Reading a binder interface on a Paenibacillus ligase, one design at a time

The binder covers a patch of the target made mostly of neighbouring strands and the loop that follows one of them. The patch is mixed: greasy and aromatic side chains sit beside acidic ones, and the loop offers exposed backbone. The target is UDP-N-acetylmuramoylalanine--D-glutamate ligase from Paenibacillus, and the chain used here may be only one domain of it. The binder is a minibinder of 94 residues, built from helices. Every structure and every outcome below comes from computation; nothing was measured in the laboratory.

Target sequence: MTIYIEFCTSNSYFGTDQALQKLEGQYDCQVIEYGCLTSCGQCYLMPFAYVDGDWVEAPTAEELYDKICRRLEALAEGREPED
Starting binder sequence: SSERKRKAARLFVIAIIRGDDAEIRRLINEAKDDEARYYMALLALSYARVVRRKRGRHEEAERVLRIIERLIEEGIRNEEYRRELEEIIRIIRQ

Predicted complex (target, then binder):
């Protein structure tokens, strides 16, 4: 079952775009980028994404990637994400 | 609430990406008003713009734009919303 990961163009400032694109080669997921999510500045505060509809954030794009990997692995095993 | 409308808009875009016509129709029908459908159209346009301009996937962007045009025609009566959305579509196609 394909997992959808969603983020916004503005968050690419933190390197999120490049970090999340690597996930499609490793997991059964699809990364969706939006030009604008109409956030009130949330896109500029820190790395984030929606993973299977749940907001996930971290201080760096690398930490965000690691968090998302752990979440995808939990979902693939039928476990609740620990975040 | 606007959070609920934004969530519905994200589900709408995912349904479009999946080609899930039944889910697309369900989400449009469950939207309470023009504003909810406007949020759906805006977010889908935001996706289509990235797909066309950043990813170069013109056929996918056009497919998404045609779905949005149908949503505008059949589901949005507010004239300012329609005019704004149609202008954005025109810009994306340029």
């Amino acid at each position: 079952m394909t997992i959808y990961i969603e983020f916004c163009t503005s968050n690419s400032y933190f390197g999120t775009d490049q970090a999340l694109q690597k996930l499609e080669g490793q997991y059964d997921c699809q990364v969706i980028e939006y030009g604008c999510l109409t956030s009130c500045g949330q896109c500029y505060l820190m790395p984030f994404a929606y993973v299977d509809g749940d907001w996930v954030e971290a201080p760096t794009a690398e930490e965000l990637y690691d968090k998302i990997c752990r979440r995808l692995e939990a979902l693939a095993e039928g476990r609740e994400p620990e975040d | 609430s606007s959070e609920r409308k934004r969530k519905a808009a994200r589900l709408f875009v995912i349904a479009i990406i999946r080609g899930d016509d039944a889910e697309i129709r369900r989400l449009i029908n469950e939207a309470k008003d023009d504003e909810a459908r406007y949020y759906m159209a805006l977010l889908a346009l935001s996706y289509a713009r990235v797909v066309r301009r950043k990813r170069g996937r013109h056929e996918e962007a056009e497919r998404v734009l045609r779905i949005i045009e149908r949503l505008i025609e059949e589901g949005i009566r507010n004239e300012e919303y329609r005019r704004e959305l149609e202008e954005i579509i025109r810009i994306i196609r340029q």

On the target, Y4, E6, Q30, I32, E33, Y34 and Y50 lie in strands, while G35, C36, L37 and T38 form the loop. Two binder helices do the work. From helix 1, R10 pairs with target E6, and V13, I14, I17 and R18 lie against target Y34, Y4, I32 and Y4 respectively. From helix 3, L43, Y47 and V50 cover target Y34 and its neighbours, S46 bonds to the loop backbone, and K54 and R55 form salt bridges with target D17 and E33. This starting binder is the first current lead, and each design is compared with the lead of its moment.

1. The outcome of R6→Y is predicted to be no real change in binding to the target, so the current lead stays. R6 sits in helix 1 and hydrogen-bonds to target T38; Y6 makes no lasting contact. Binder S46 also loses its side-chain hydrogen bonds to the backbone of target G35 and C36. Since the prediction hardly moves, these polar contacts probably contribute little here.

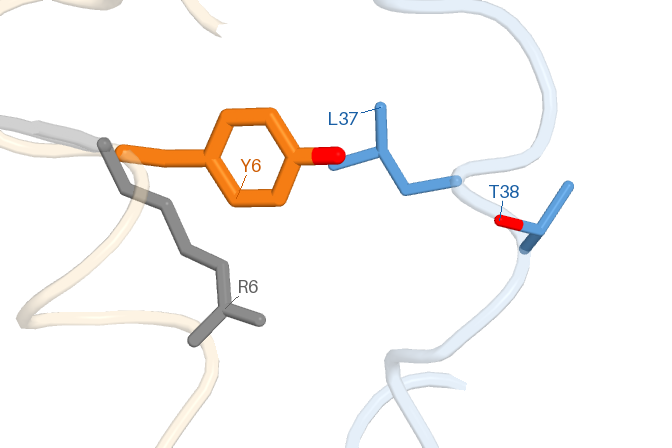
Close-up of R6→Y with target L37 and T38; the old side chain is gray, the new one orange and the target's residues blue. In every panel, a dashed line is a polar contact in that particular model; the discussion ignores those that don't recur across predictions.

2. Once Y47→H is made, the binder is predicted to grip the target more loosely than the current lead does, and the replacement is dropped. Y47, in helix 3, lies against target I32 and Y34. H47 still does, and its side chain adds a hydrogen bond to the backbone of target E33. The bonds from R6 and S46 that vanished in the previous design vanish here too, at no clear cost there. A likelier reason is that histidine is smaller and more polar than tyrosine, a poorer match for a greasy, aromatic patch.

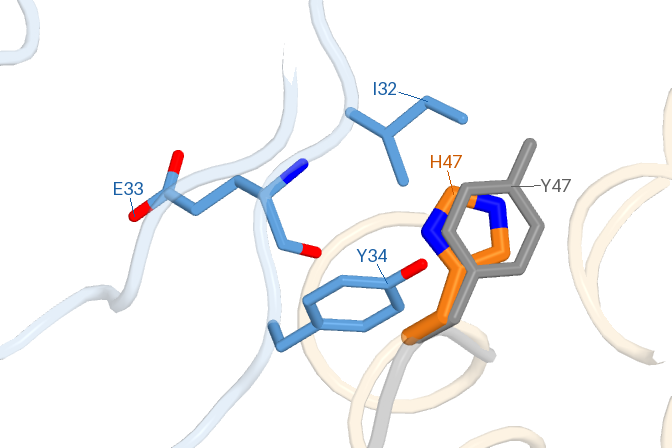
Close-up of Y47→H with target I32, E33 and Y34.

3. After S46→E, the binder is predicted to hold on to the target more tightly than the current lead does, and E46 is carried forward. S46, in helix 3, bonds to target G35 backbone to backbone, and its side chain bonds to the backbone of G35 and C36. E46 keeps the backbone pairing and the side-chain bond to C36, gives up the one to G35, and now rests against both residues. Binder R6 exchanges its hydrogen bond to target T38 for simple packing. The longer side chain probably helps by covering more of the loop.

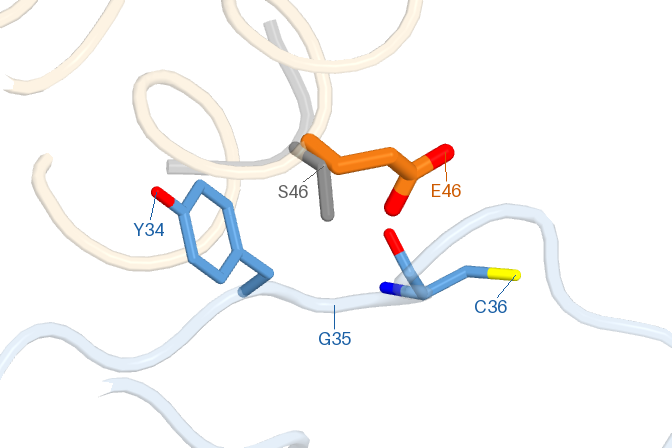
Close-up of S46→E with target Y34, G35 and C36.

4. I24→E, E46→D, L71→I and E84→S together in the binder are expected to lower affinity for the target sharply, and the current lead stays. Only E46 touches the target, at G35 and C36; I24, L71 and E84 lie in helices 2, 4 and 5, away from it. The model gives no trustworthy placement for this version, so its new contacts cannot be read. One possible factor is I24→E, which puts a charge where a greasy side chain was, but the four replacements cannot be separated.

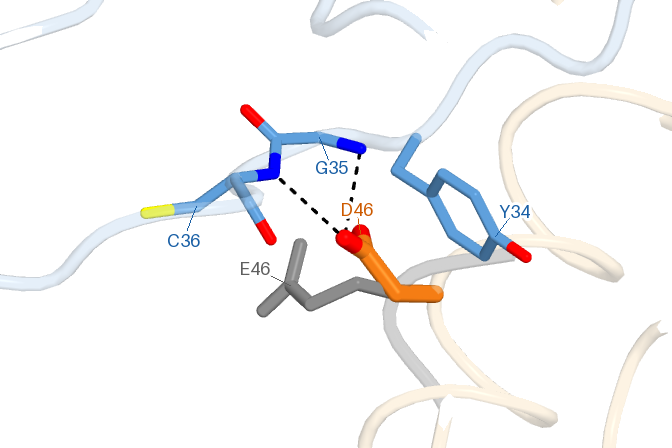
Close-up of E46→D with target Y34, G35 and C36.

5. The outcome of I17→F is predicted to be no real change in binding to the target, and I17 remains in the current lead. I17, in helix 1, lies against target I32. The larger, aromatic F17 reaches target Y4 and Q30 as well, and binder I14 now also meets target E6. Binder R6 leaves target T38 and hydrogen-bonds to S39 instead. The wider contact looks favorable, yet by itself it earns no predicted gain, and the contacts do not say why.

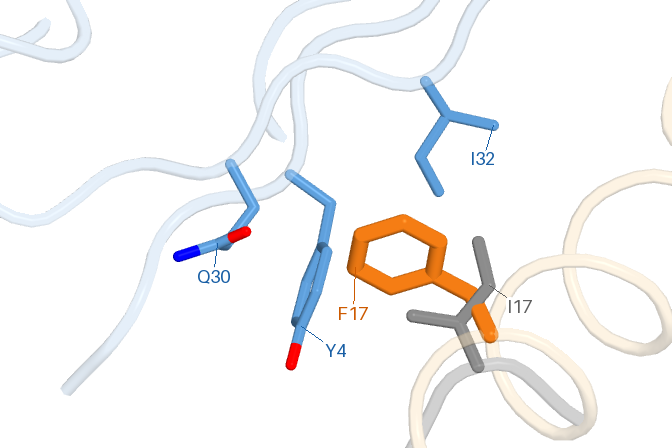
Close-up of I17→F with target Y4, Q30 and I32.

6. Once I14→R, I28→L, I67→T and E80→D are made, the binder is predicted to grip the target far more loosely than the current lead does, and none is kept. I14, in helix 1, packs against target Y4. R14 still does, and adds a salt bridge with target E6, while binder K54 gains one with target D17. I28, I67 and E80 touch nothing on the target before or after. Two added salt bridges therefore accompany a large predicted loss; the contacts do not explain it, and no single replacement can be blamed.

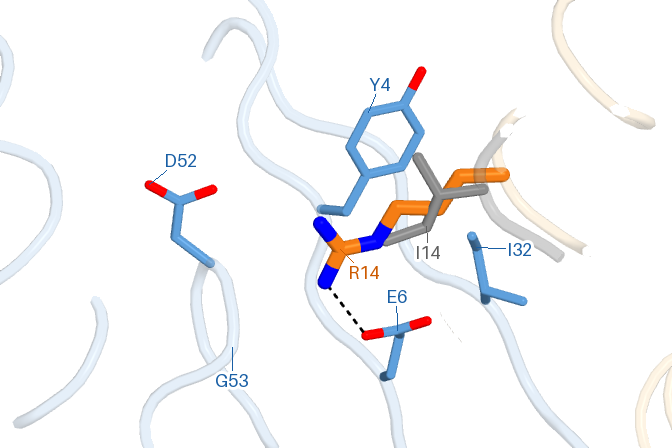
Close-up of I14→R with target Y4, E6, I32, D52 and G53.

7. After V13→L, I14→V, L43→I and E46→L, the binder is predicted to hold on to the target far more loosely than the current lead does, which stays unchanged. All four positions face the target: V13 meets Y34, I14 meets Y4, L43 meets Y34 and L37, and E46 meets G35 and C36. With no dependable pose for the new version, the replacement contacts are unknown. Three swaps merely exchange one greasy side chain for another; E46→L also removes a group able to hydrogen-bond to the loop, which may contribute to the loss.

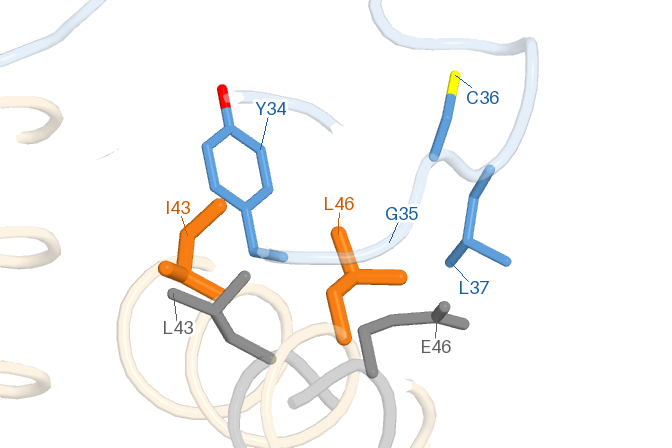
Close-up of E46→L and L43→I with target Y34, G35, C36 and L37.

8. L42→S, E46→S, K54→R and E87→R together in the binder are expected to lower affinity for the target, and the current lead stays. L42 only grazes target T38, and S42 loses even that. S46 keeps side-chain hydrogen bonds to the backbone of target G35 and C36, but the backbone pairing with G35 and the packing are gone. R54 preserves both the packing and the salt bridge with target E33, and position 87 lies off the interface. The shorter side chain at 46 probably covers the loop less well, though the others changed with it.

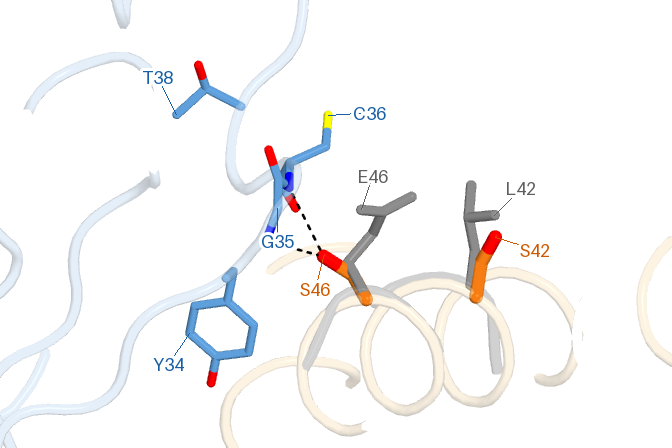
Close-up of E46→S and L42→S with target Y34, G35, C36 and T38.

9. The outcome of R10→N, E46→F, Y47→H and V50→T is predicted to be a large loss of binding to the target, and all four are dropped. In the current lead, R10 packs on target E6 and Y50 and forms a salt bridge with E6; E46 holds the loop; Y47 covers I32 and Y34; V50 covers E33 and Y34. The new version cannot be placed reliably. R10→N removes the positive charge facing E6, a plausible part of the loss, but the shares of the four remain unknown.

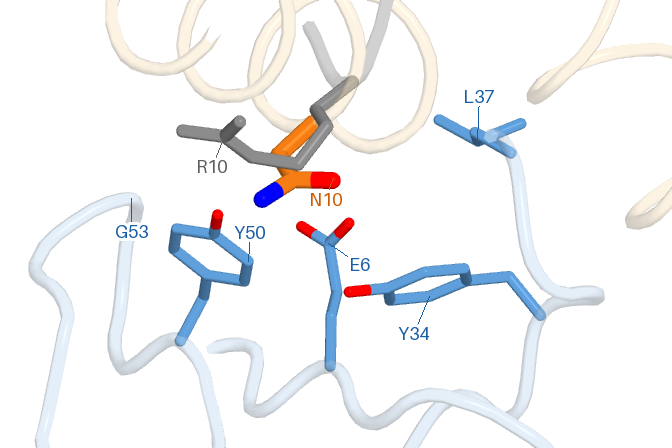
Close-up of R10→N with target E6, Y34, L37, Y50 and G53.

10. Once L11→K, I17→F, D33→E and L65→A are made, the binder is predicted to grip the target more tightly than the current lead does, and all four are carried forward. F17 again spreads from target I32 onto Y4 and Q30, with binder I14 also reaching E6. K11 in helix 1, E33 in a loop and A65 in helix 4 make no steady target contact, nor did the residues they replace. Because I17→F alone brought no real change, its contacts cannot account for the gain. The benefit belongs to the group, and its source is unclear.

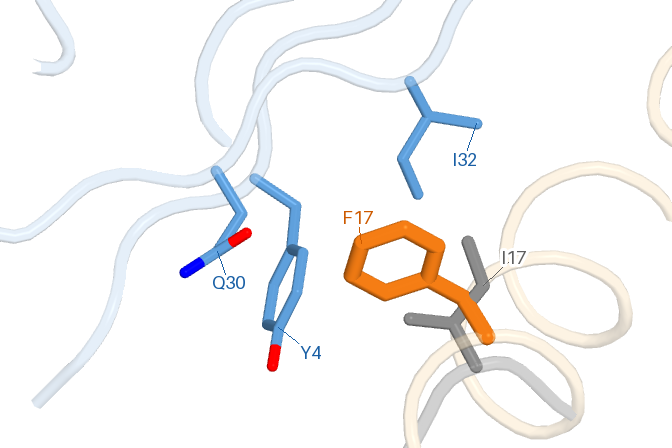
Close-up of I17→F with target Y4, Q30 and I32, in the design that also changes binder positions 11, 33 and 65.

11. After R6→P, F17→Q, L43→D and E46→D, the binder is predicted to hold on to the target far more loosely than the current lead does, so the lead stands. The old residues pack on target T38 (R6), on Y4, Q30 and I32 (F17), on Y34 and L37 (L43), and on G35 and C36 (E46). The new contacts cannot be trusted. Replacing greasy F17 and L43 with polar and charged side chains plausibly hurts, but the design does not apportion the damage.

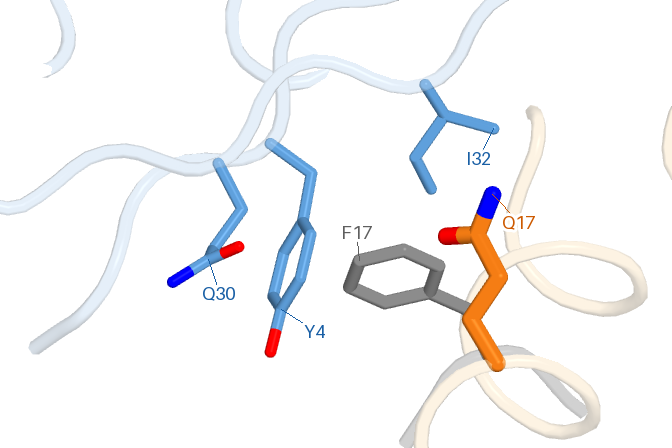
Close-up of F17→Q, laid onto the earlier design's pose, with target Y4, Q30 and I32.

12. R55→A in the binder is expected to leave affinity for the target intact, and R55 stays in the current lead. R55, in helix 3, forms a salt bridge with target E33; A55 has no charge and makes no steady contact. Binder K54 still pairs with the same glutamate, which may be why the second positive charge is not missed.

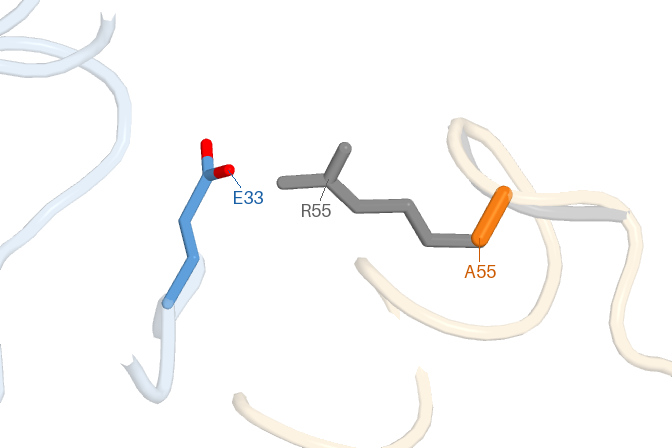
Close-up of R55→A with target E33.

13. The outcome of I67→T is predicted to be a loss of binding to the target, and the replacement is not kept. Position 67, in helix 4, touches no target residue before or after, so the contacts offer no explanation. Threonine is more polar than isoleucine, and the effect may come through the binder's own packing.

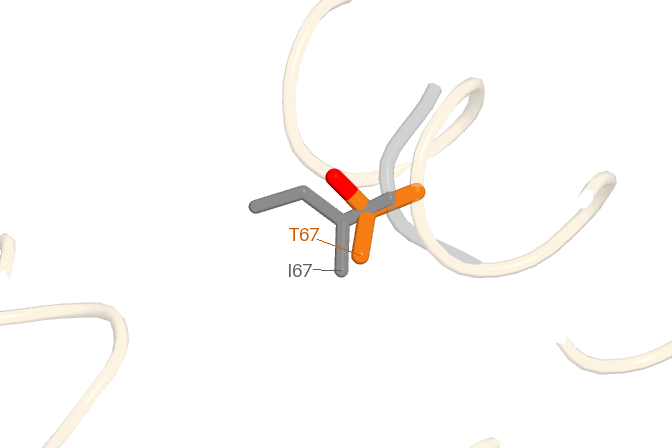
Close-up of I67→T, with no target residue near enough to be drawn.

14. Once L43→G is made, the binder is predicted to grip the target far more loosely than the current lead does, and L43 is retained. L43, in helix 3, packs on target Y34 and L37, which G43 only grazes. Binder E46 also loses its packing on C36 and its side-chain bond to that residue's backbone. New contacts from V50 to target T9 and from K54 to D17 do not make up for this. Glycine has no greasy side chain to offer, the likely root of the loss.

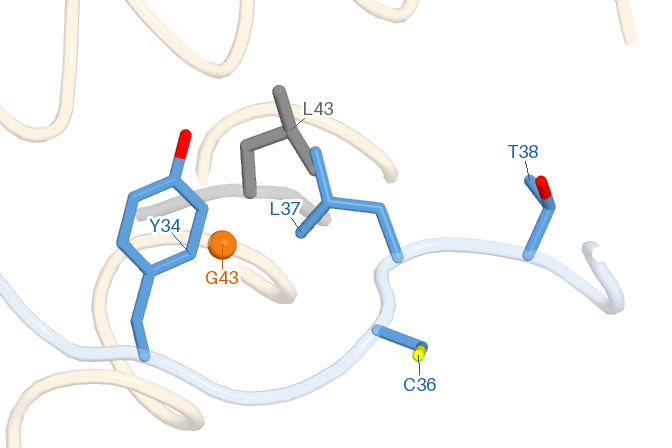
Close-up of L43→G with target Y34, C36, L37 and T38.

15. After E46→D, the binder is predicted to hold on to the target more loosely than the current lead does, so E46 remains. The D46 side chain hydrogen-bonds to the backbone of both target G35 and C36, yet the backbone pairing with G35 and the packing on C36 disappear. Binder L43 also loses contact with target L37. Aspartate carries the same charge but is shorter, so reach probably matters here as well as charge.

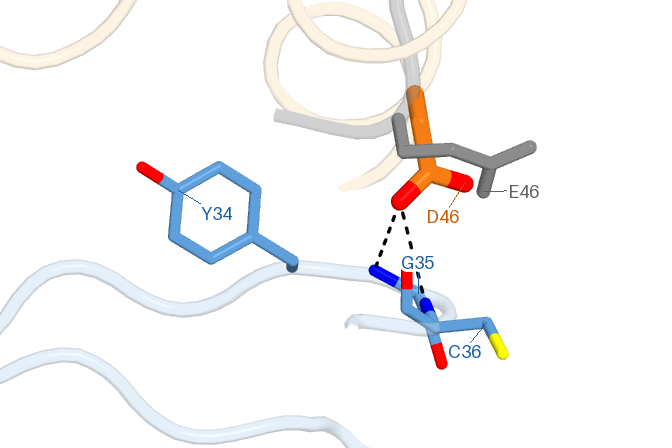
Close-up of E46→D with target Y34, G35 and C36.

16. R10→E in the binder is expected to lower affinity for the target sharply, and R10 stays. In the current lead, R10 packs on target E6, L37 and Y50 and forms a salt bridge with E6. No reliable pose emerges for E10. The reversed charge would place two acids near each other, which probably repel.

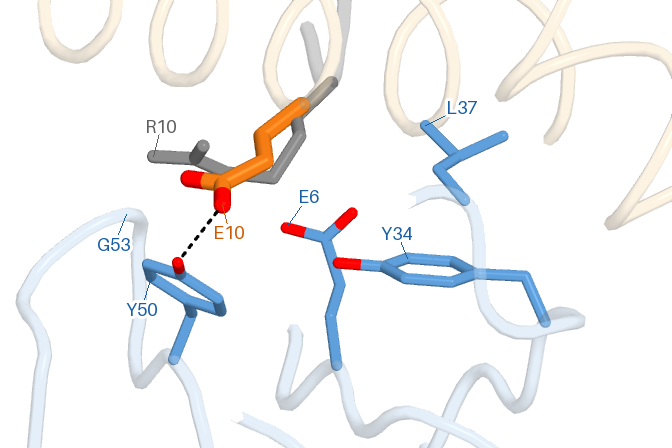
Close-up of R10→E with target E6, Y34, L37, Y50 and G53.

17. The outcome of V13→S, L42→A, L43→K and E46→H is predicted to be a large loss of binding to the target, and the current lead is untouched. V13 covers target Y34, L42 brushes T38, L43 covers Y34 and L37, and E46 holds G35 and C36. Where the new side chains settle is uncertain. The set strips greasy surface from positions 13 and 43, a likely handicap, though the four effects cannot be told apart.

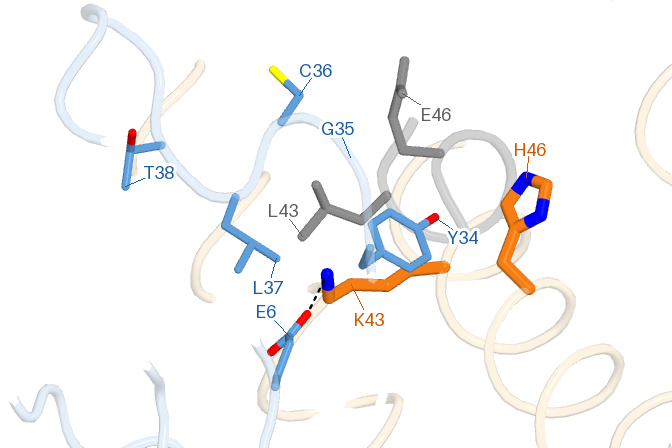
Close-up of L43→K and E46→H with target E6, Y34, G35, C36, L37 and T38.

18. Once V13→I, I14→L, F17→W and E46→N are made, the binder is predicted to grip the target far more loosely than the current lead does, and all four are dropped. V13 packs on target Y34, I14 on Y4 and E6, F17 on Y4, Q30 and I32, and E46 on the loop. The model cannot settle the new arrangement. Three replacements stay greasy, so character alone may not suffice and size may matter; E46→N also removes a charge, and nothing here isolates the cause.

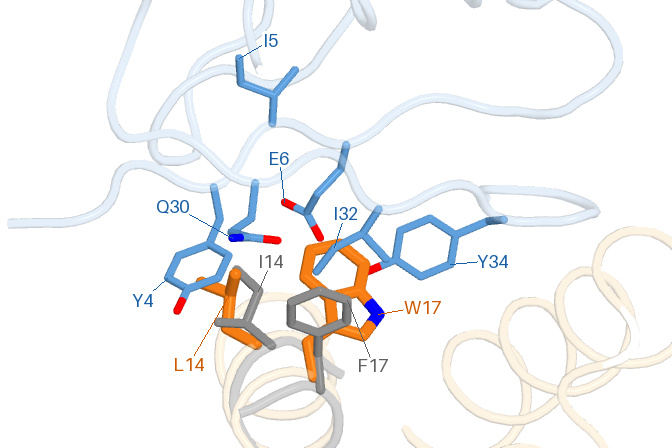
Close-up of F17→W and I14→L, laid onto the earlier design's pose, with target Y4, I5, E6, Q30, I32 and Y34.

19. After R18→K, the binder is predicted to hold on to the target about as tightly as the current lead does, and R18 is kept. R18, in helix 1, packs on target Y4, and K18 does the same. Both side chains are long and positively charged, which probably explains the tolerance.

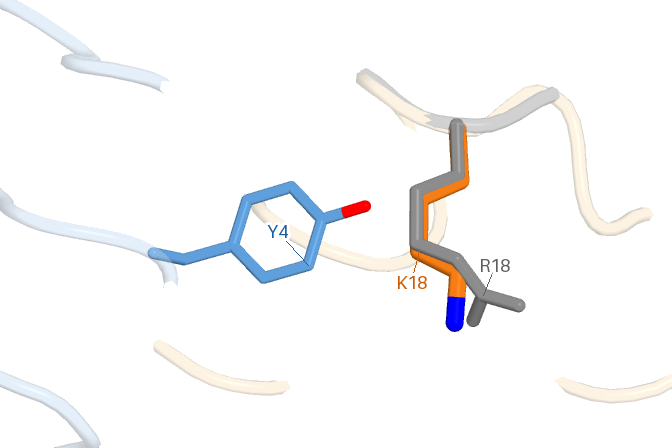
Close-up of R18→K with target Y4.

The overall best is therefore the lead set by the tenth design. It differs from the starting binder by L11→K, I17→F, D33→E, S46→E and L65→A, and is predicted to bind far more tightly than that start.

Final binder sequence: SSERKRKAARKFVIAIFRGDDAEIRRLINEAKEDEARYYMALLALEYARVVRRKRGRHEEAERVARIIERLIEEGIRNEEYRRELEEIIRIIRQ

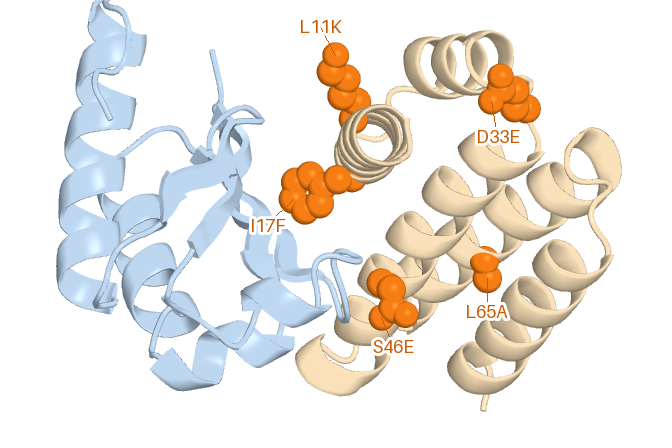
The whole final complex, with the target pale blue, the binder pale orange and the side chains that differ from the start shown as orange spheres.

What this target wants, as far as the predictions go, is a greasy two-helix face with a few well-placed charges. The clearest demands come from replacements tested alone. At binder position 10 they favor arginine, opposite target E6, and warn strongly against an acid. At 43 they favor leucine over glycine, to cover target Y34 and L37. At 47 they favor tyrosine over histidine, against target I32 and Y34. At 46 they favor glutamate, long enough to rest on target G35 and C36 while bonding to the loop; serine and aspartate both appear to serve less well.

Other positions call for more caution. Phenylalanine at 17 spans target Y4, Q30 and I32, but alone it was neutral, and its gain came only in company. V13, I14 and V50 supply greasy contact, yet they were changed only within groups, so their individual weight is unknown. K54 should probably keep a positive charge near target E33, whereas R55 looks dispensable. Position 18 accepts arginine or lysine, and position 6 tolerates tyrosine.

The predictions also advise against judging a replacement by its contact list alone: added salt bridges accompanied a large loss, and I67, which never touches the target, still seems worth keeping greasy. Altering several interface positions at once was mostly costly, and it hides which change did the harm.